# Fitting a nanobody to a hydrophobic site on a tRNA methyltransferase

A hydrophobic, mostly helical surface offers few hydrogen bonds to steer a binder, so recognition depends largely on matching its shape without stranding polar groups away from water. That was the problem at this site on a Bacillaceae tRNA methyltransferase, where aliphatic and aromatic side chains lay alongside lysines and glutamines.

Target sequence: MKLIQNMVNYKVNIITGAELFKYARQFNVKISREDAEKIADYVRGKQLDIFDDEARSKALKDIAKITSPLTAKEINRVFVLLAK

Starting nanobody: QVQLQESGGGLVQPGSSLRLSCAASGFNNPLATYHWVRQAPGKGPEWVSIIILIFGDTNYATSVKGRFSISRDNPSKTLYLQMNSLRPEDSAVYYCARSDSFGADGDNPDGLDYRGQGTQVTVSS

This is the structural model for those sequences.
Amino acid sequence: MKLIQNMVNYKVNIITGAELFKYARQFNVKISREDAEKIADYVRGKQLDIFDDEARSKALKDIAKITSPLTAKEINRVFVLLAK
Amino acid sequence: QVQLQESGGGLVQPGSSLRLSCAASGFNNPLATYHWVRQAPGKGPEWVSIIILIFGDTNYATSVKGRFSISRDNPSKTLYLQMNSLRPEDSAVYYCARSDSFGADGDNPDGLDYRGQGTQVTVSS
């Protein structure tokens, strides 16, 4: 179990839509405020491990369903940056 | 290249406070994490504290939680460790360190990308 990954996963688990929207803009990721709120609601409490490839892929499929495939592609850019 | 330089160590009495500084130079990475690690004579390195630069989130080893506080002044690129209520078991060489990857094992001091030369803290008794 890795300290940094645990801290990042925890942040993702409690993220608000406002925070997600703010961070997306900092990474030049184009998502609407409405989609940011939907994604934050989706991830909250799921204990998502963004460093696990299978968990990340499932989350991206679910995000595409609740928002759009284009939004999911944008979010994947954030996941790739954070998972490096 | 990235260089880290610690300062502020010294010889103090139990119960005292010290503030350690770590001056950073070289390229900036907003996804960096900064750490304090310490090593007492004859022991392996012990992780002390972390700050994740972009989020500002911090964490501490159980042995120092409530007594130590990590912070970063972003304009000056200076990392600090405020150490209060110092105990003899806190005596060690303190290193600041940096990781450029969230995938790294931050609680394993050997896995961090950069480390300074250290500053000695001695709590006499």
């Amino acid at each position: 179990m890795k300290l940094i990954q645990n801290m990042v996963n925890y942040k993702v688990n409690i993220i608000t839509g406002a925070e997600l929207f703010k961070y997306a803009r900092q990474f030049n990721v184009k998502i609407s405020r409405e989609d940011a709120e939907k994604i934050a609601d989706y991830v909250r409490g799921k204990q998502l491990d963004i460093f696990d490839d299978e968990a990340r892929s499932k989350a991206l499929k679910d995000i595409a369903k609740i928002t759009s495939p284009l939004t999911a592609k944008e979010i994947n850019r954030v996941f790739v940056l954070l998972a490096k | 290249q990235v260089q880290l330089q610690e300062s502020g160590g010294g010889l103090v009495q139990p119960g005292s406070s010290l503030r350690l500084s770590c001056a950073a130079s070289g390229f900036n990475n907003p996804l960096a994490t900064y750490h304090w690690v310490r090593q007492a004579p004859g022991k392996g390195p012990e992780w002390v504290s972390i700050i994740i630069l972009i989020f500002g989130d911090t964490n501490y080893a159980t042995s120092v939680k409530g007594r130590f506080s990590i912070s970063r002044d972003n304009p000056s690129k200076t990392l600090y460790l405020q150490m209060n209520s110092l105990r003899p078991e806190d005596s060690a060489v303190y290193y600041c360190a940096r990781s450029d990857s969230f995938g790294a094992d931050g609680d394993n001091p050997d896995g961090l990308d950069y480390r300074g030369q250290g500053t000695q803290v001695t709590v006499s008794s």

All structures and outcomes here were computed, so they are plausible predictions that no measurement has verified. Numbering is sequential along each chain, with no antibody scheme. Each trial was compared with the parent sequence, meaning the best design up to that point.

## Trial 1: L31W and F102N

With L31W and F102N engineered into the binder, the target was predicted to find it a looser partner. In CDR1, Leu31 had rested against target Phe27, while Phe102 in CDR3 had nestled among target Ile4, Val8, Phe51 and Leu82. The variant could not be placed reliably. Polar asparagine probably suited that greasy cluster poorly, though the bulky tryptophan may also have contributed.

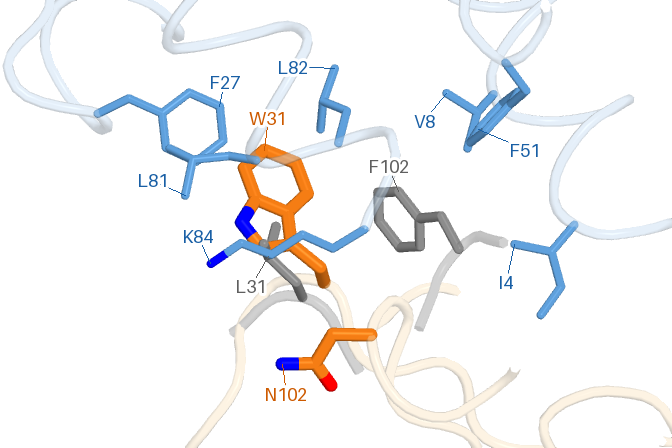
F102N and L31W laid onto the parent pose near target Ile4, Phe27, Phe51 and Leu82, with old side chains gray, new ones orange and target residues blue. Throughout, dashed lines are the polar contacts of just the one model drawn; the text goes by what most predictions agree on, which may be fewer bonds.

## Trial 2: F55Y

Once F55Y was in the sequence, predicted affinity was much lower. Binder Phe55, in CDR2, had lain against target Lys11 and Tyr23, and no dependable binding mode emerged for the mutant. Tyrosine adds only a hydroxyl, which suggests that the ring tip had no spare room or no hydrogen-bond partner to compensate for leaving water.

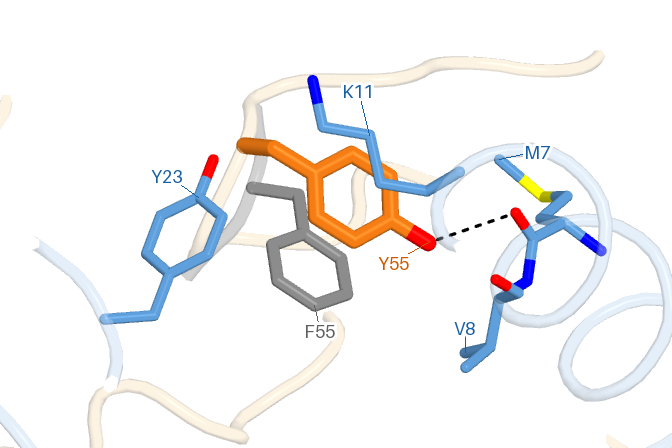
F55Y beside target Met7, Val8, Lys11 and Tyr23.

## Trial 3: T33M and F102Q

With T33M and F102Q, the modelled complex seemed far more loosely bound. Thr33 in CDR1 had touched target Ile4, part of the cluster around binder Phe102. The new contacts were uncertain. Glutamine replaced a flat nonpolar face with a flexible amide, and methionine may have crowded the same area, but their effects could not be separated.

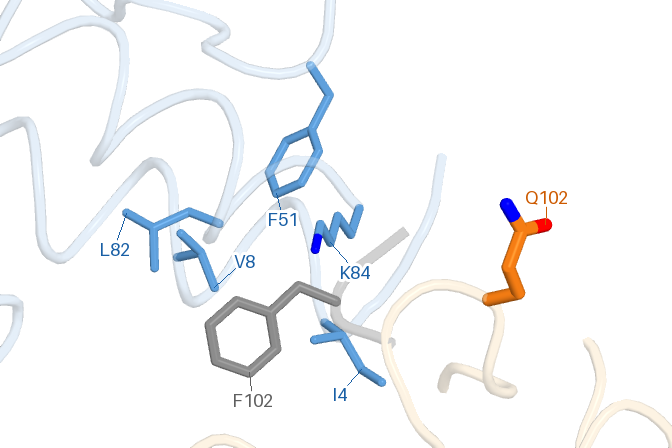
F102Q laid onto the parent pose among target Ile4, Val8, Phe51 and Leu82.

## Trial 4: D105F

Taken alone, the D105F variant was expected to bind less tightly than the parent sequence. Asp105 in CDR3 had only grazed target Met1, Lys2 and Leu3, whereas phenylalanine settled against target Ile4. That added hydrophobic contact did not explain the decline; perhaps accommodating the ring strained the loop.

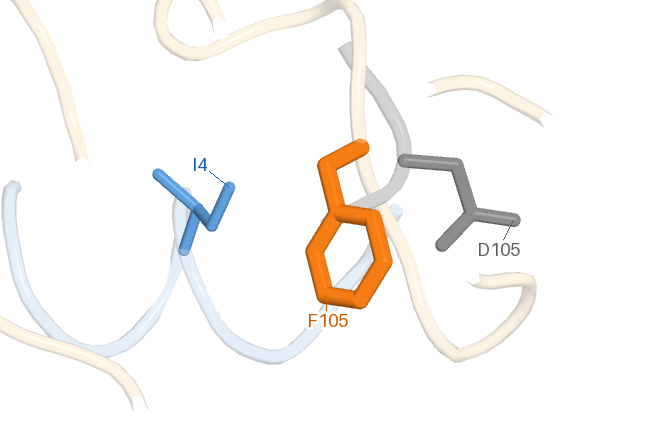
D105F near target Ile4, with the old binder laid onto the new pose.

## Trial 5: H35F and D107L

Engineering in H35F and D107L gave the target a looser predicted partner. Binder position 35, in CDR1, met target Ile4 with either ring. In CDR3, position 107 switched from target Leu3 to Met1, and binder Ile50 lost its contact with target Ile4. The greasier pair apparently rearranged the packing without improving it.

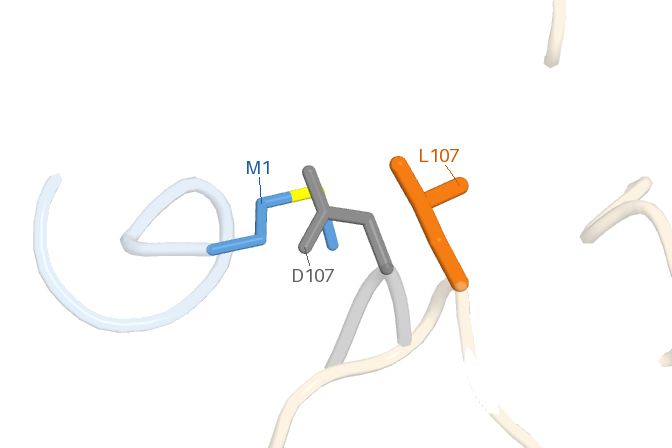
D107L near target Met1, with the old binder laid onto the new pose.

## Trial 6: F102S

Once F102S was in place, computed affinity was lower. This mutation isolated the loss of the CDR3 ring that had joined target Ile4, Val8, Phe51 and Leu82. The variant's position on the target was unresolved, but small, polar serine would probably have left much of that surface uncovered.

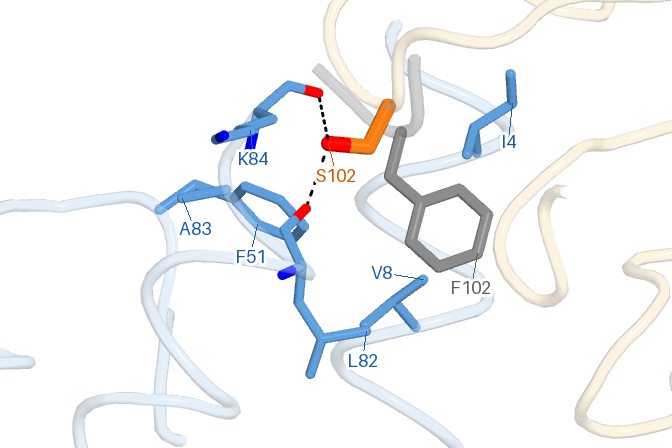
F102S among target Ile4, Val8, Phe51 and Leu82.

## Trial 7: F102P

With F102P, the complex seemed more loosely bound in the prediction. Again, no trustworthy arrangement emerged. Proline is largely nonpolar, but it lacks phenylalanine's reach toward the target's hydrophobic cluster and restricts the backbone. Either property could have hurt CDR3.

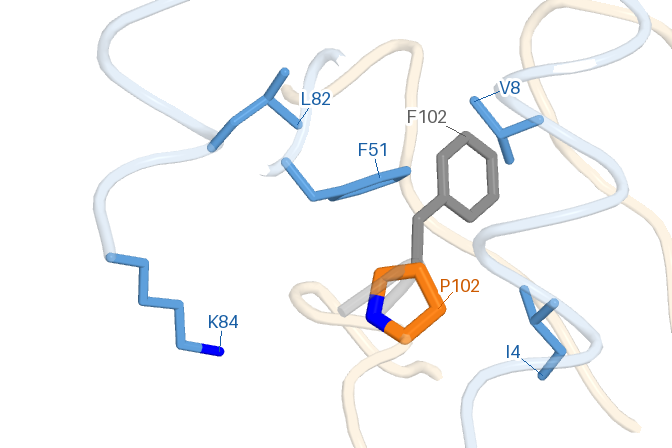
F102P among target Ile4, Val8, Phe51 and Leu82.

## Trial 8: D105S and D107K

The variant carrying D105S and D107K was expected to bind about as tightly as the parent sequence. Binder Asp105 had skimmed the target's N-terminus and Asp107 had leaned on target Leu3, while neither replacement kept a persistent contact. Tolerance of such a charge shift suggested that these CDR3 side chains mostly faced solvent. The starting design remained the parent sequence.

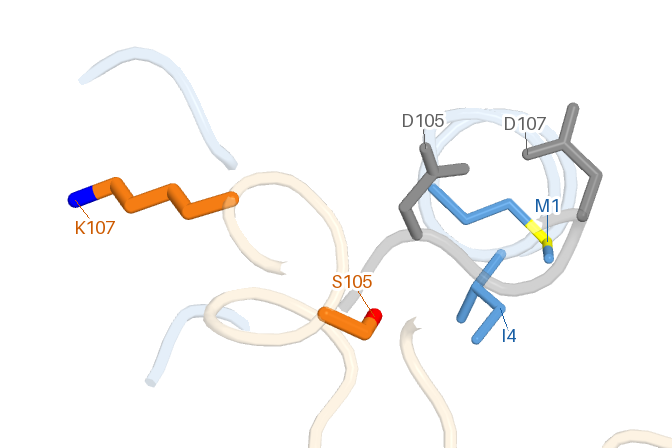
D105S and D107K near target Met1 and Ile4, with the old binder laid onto the new pose.

## Trial 9: G106V

With G106V engineered in, the target was predicted to find the binder a far tighter partner. Gly106 in CDR3 had scarcely reached target Leu3 and Ile4, but valine packed against both. In CDR1, Pro30 gained contact with target Phe27 and Leu31 with target Leu82, while binder Thr33 eased away from target Ile4.

A compact branched side chain probably filled a gap beside these aliphatic residues, and replacing glycine may also have steadied the loop. G106V was carried forward in the new parent sequence.

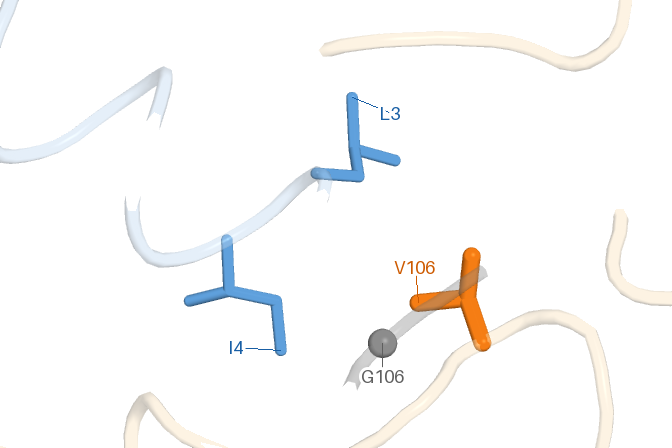
G106V beside target Leu3 and Ile4.

## Trial 10: D57Y

Once D57Y was added, predicted affinity fell sharply. Asp57 in CDR2 had sat at the fringe of target Met7 and Lys11, and the mutant could not be positioned with confidence. Charges attract without close packing, so tyrosine may have removed a useful attraction to the lysine, besides adding bulk.

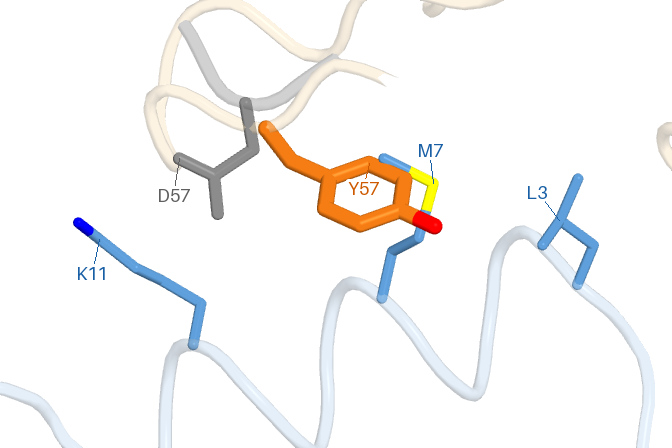
D57Y laid onto the parent pose near target Leu3, Met7 and Lys11.

## Trial 11: T58D and F102V

With T58D and F102V, the modelled complex seemed much more loosely bound. Binder position 58, in CDR2, only brushed target Met7 before and after. Val102 kept target Ile4 and Phe51 but no longer reached Val8 or Leu82. Binder Phe55 also lost target Val8, while binder Thr33 regained target Ile4. Valine was probably too short to span the cluster, although a cost from the new aspartate could not be excluded.

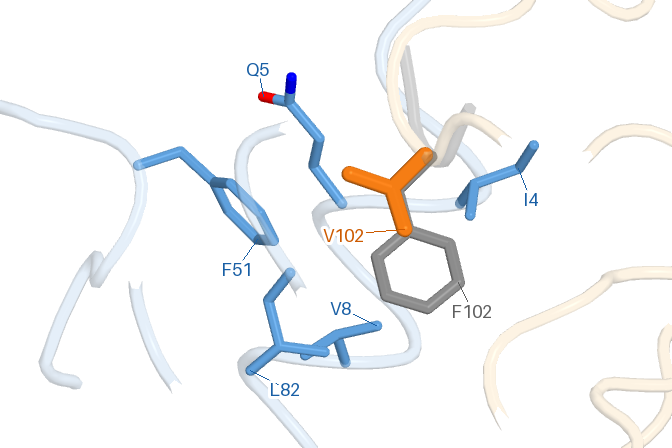
F102V among target Ile4, Val8, Phe51 and Leu82.

## Trial 12: I50V

Taken alone, the I50V variant was predicted to bind about as tightly as the parent sequence. Ile50 in CDR2 had contacted target Ile4 and Met7. Valine, a carbon shorter, retained only Met7, while binder Asn59 picked up target Leu3. The interface seemed able to absorb this small trim, but the mutation was not kept.

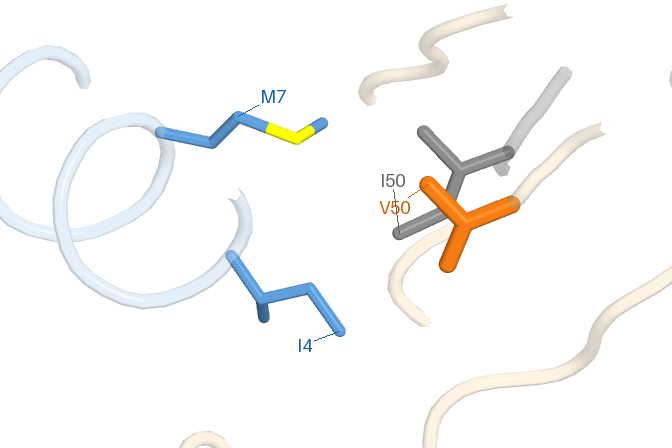
I50V beside target Ile4 and Met7.

## Trial 13: T33I

Building T33I into the binder made it a looser predicted partner for the target. In CDR1, isoleucine pressed against target Ile4, which threonine had only skirted in the parent sequence. However, binder Pro30 lost target Phe27, and binder Leu31 lost target Leu82. The larger side chain may have bought its local contact by displacing the rest of the loop.

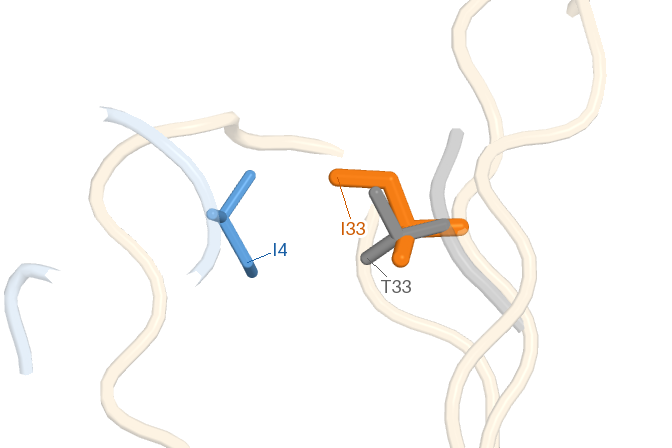
T33I beside target Ile4.

## Trial 14: F55V and A104L

Once F55V and A104L were in the sequence, computed affinity was far lower. Binder Phe55 had covered target Val8, Lys11 and Tyr23, while Ala104 in CDR3 had hardly met target Ile4. The variant's contacts could not be established. Losing the broad aromatic face was a plausible cause, but crowding by leucine could also have mattered.

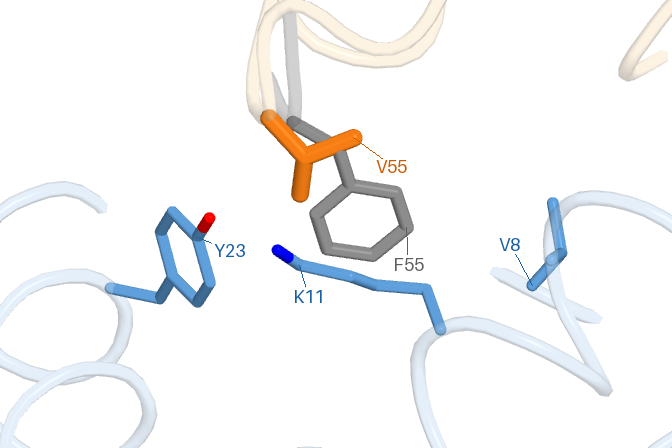
F55V laid onto the parent pose near target Val8, Lys11 and Tyr23.

## Trial 15: L31I and G103A

With L31I and G103A, the modelled complex seemed more tightly bound. Ile31 in CDR1 kept leucine's contacts with target Phe27, Leu81 and Leu82 and added Lys84. Binder position 103, in CDR3, stayed in glancing contact with target Gln5. Different branching may have fitted the target's C-terminus better, or alanine may have stiffened CDR3. Neither mutation was tested alone, and both entered the parent sequence.

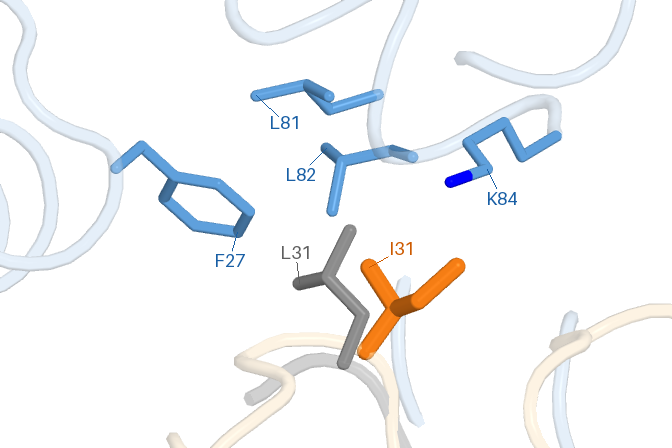
L31I beside target Phe27, Leu81, Leu82 and Lys84.

## Trial 16: N59I and D107M

The variant with N59I and D107M was expected to bind less tightly than the parent sequence. In CDR2, Ile59 added target Leu3 to asparagine's contact with Met7, while binder Met107 held target Met1 more faintly than aspartate had. Target Met7 also lost binder Ile50 and gained binder Asp57. Exchanging a nonpolar neighbour for a charged one may have outweighed the new packing, and both mutations were dropped.

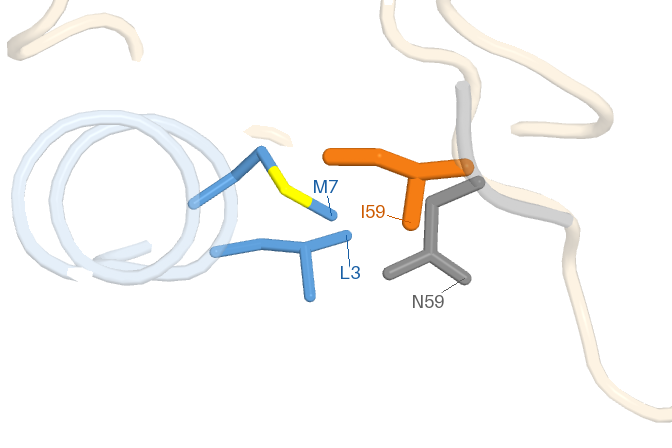
N59I beside target Leu3 and Met7.

## The resulting design

The best design overall combined L31I, G103A and G106V, and was predicted to bind far more tightly than the start.

Final sequence: QVQLQESGGGLVQPGSSLRLSCAASGFNNPIATYHWVRQAPGKGPEWVSIIILIFGDTNYATSVKGRFSISRDNPSKTLYLQMNSLRPEDSAVYYCARSDSFAADVDNPDGLDYRGQGTQVTVSS

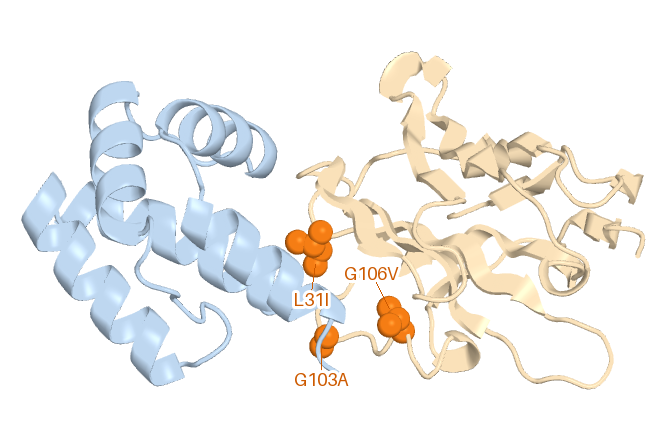
The whole final complex, with the target pale blue, the binder pale orange and side chains that differ from the start as orange spheres.

## What this target wants

The predictions favored closely fitted hydrophobic side chains along the target's N-terminal helix. In the confidently modelled final interface, binder Phe102 spanned target Ile4, Val8, Phe51 and Leu82, and binder Phe55 covered target Val8, Lys11 and Tyr23. Every variant that replaced either ring fared worse. A compact valine at binder position 106, against target Leu3 and Ile4, gave the largest predicted gain.

Around these, binder Pro30, Ile31 and Ile54 gathered on target Phe27, binder Ile50 and Ile52 on target Met7, and framework Trp47 on target Leu3. Polar support came from a salt bridge between binder Asp57 and target Lys11, and a hydrogen bond from binder Ser101 to the backbone of target Lys84.

For the binder, then, the predictions favored phenylalanine at 55 and 102, branched aliphatic residues at 31, 50 and 106, and aspartate at 57, with some freedom for polar residues at 105 and 107. They disfavored shrinking either phenylalanine or making it polar. They also disfavored adding hydrophobic bulk indiscriminately: variants that did so at 33, 35, 57, 59, 104, 105 or 107, some with a second mutation, all lost predicted affinity.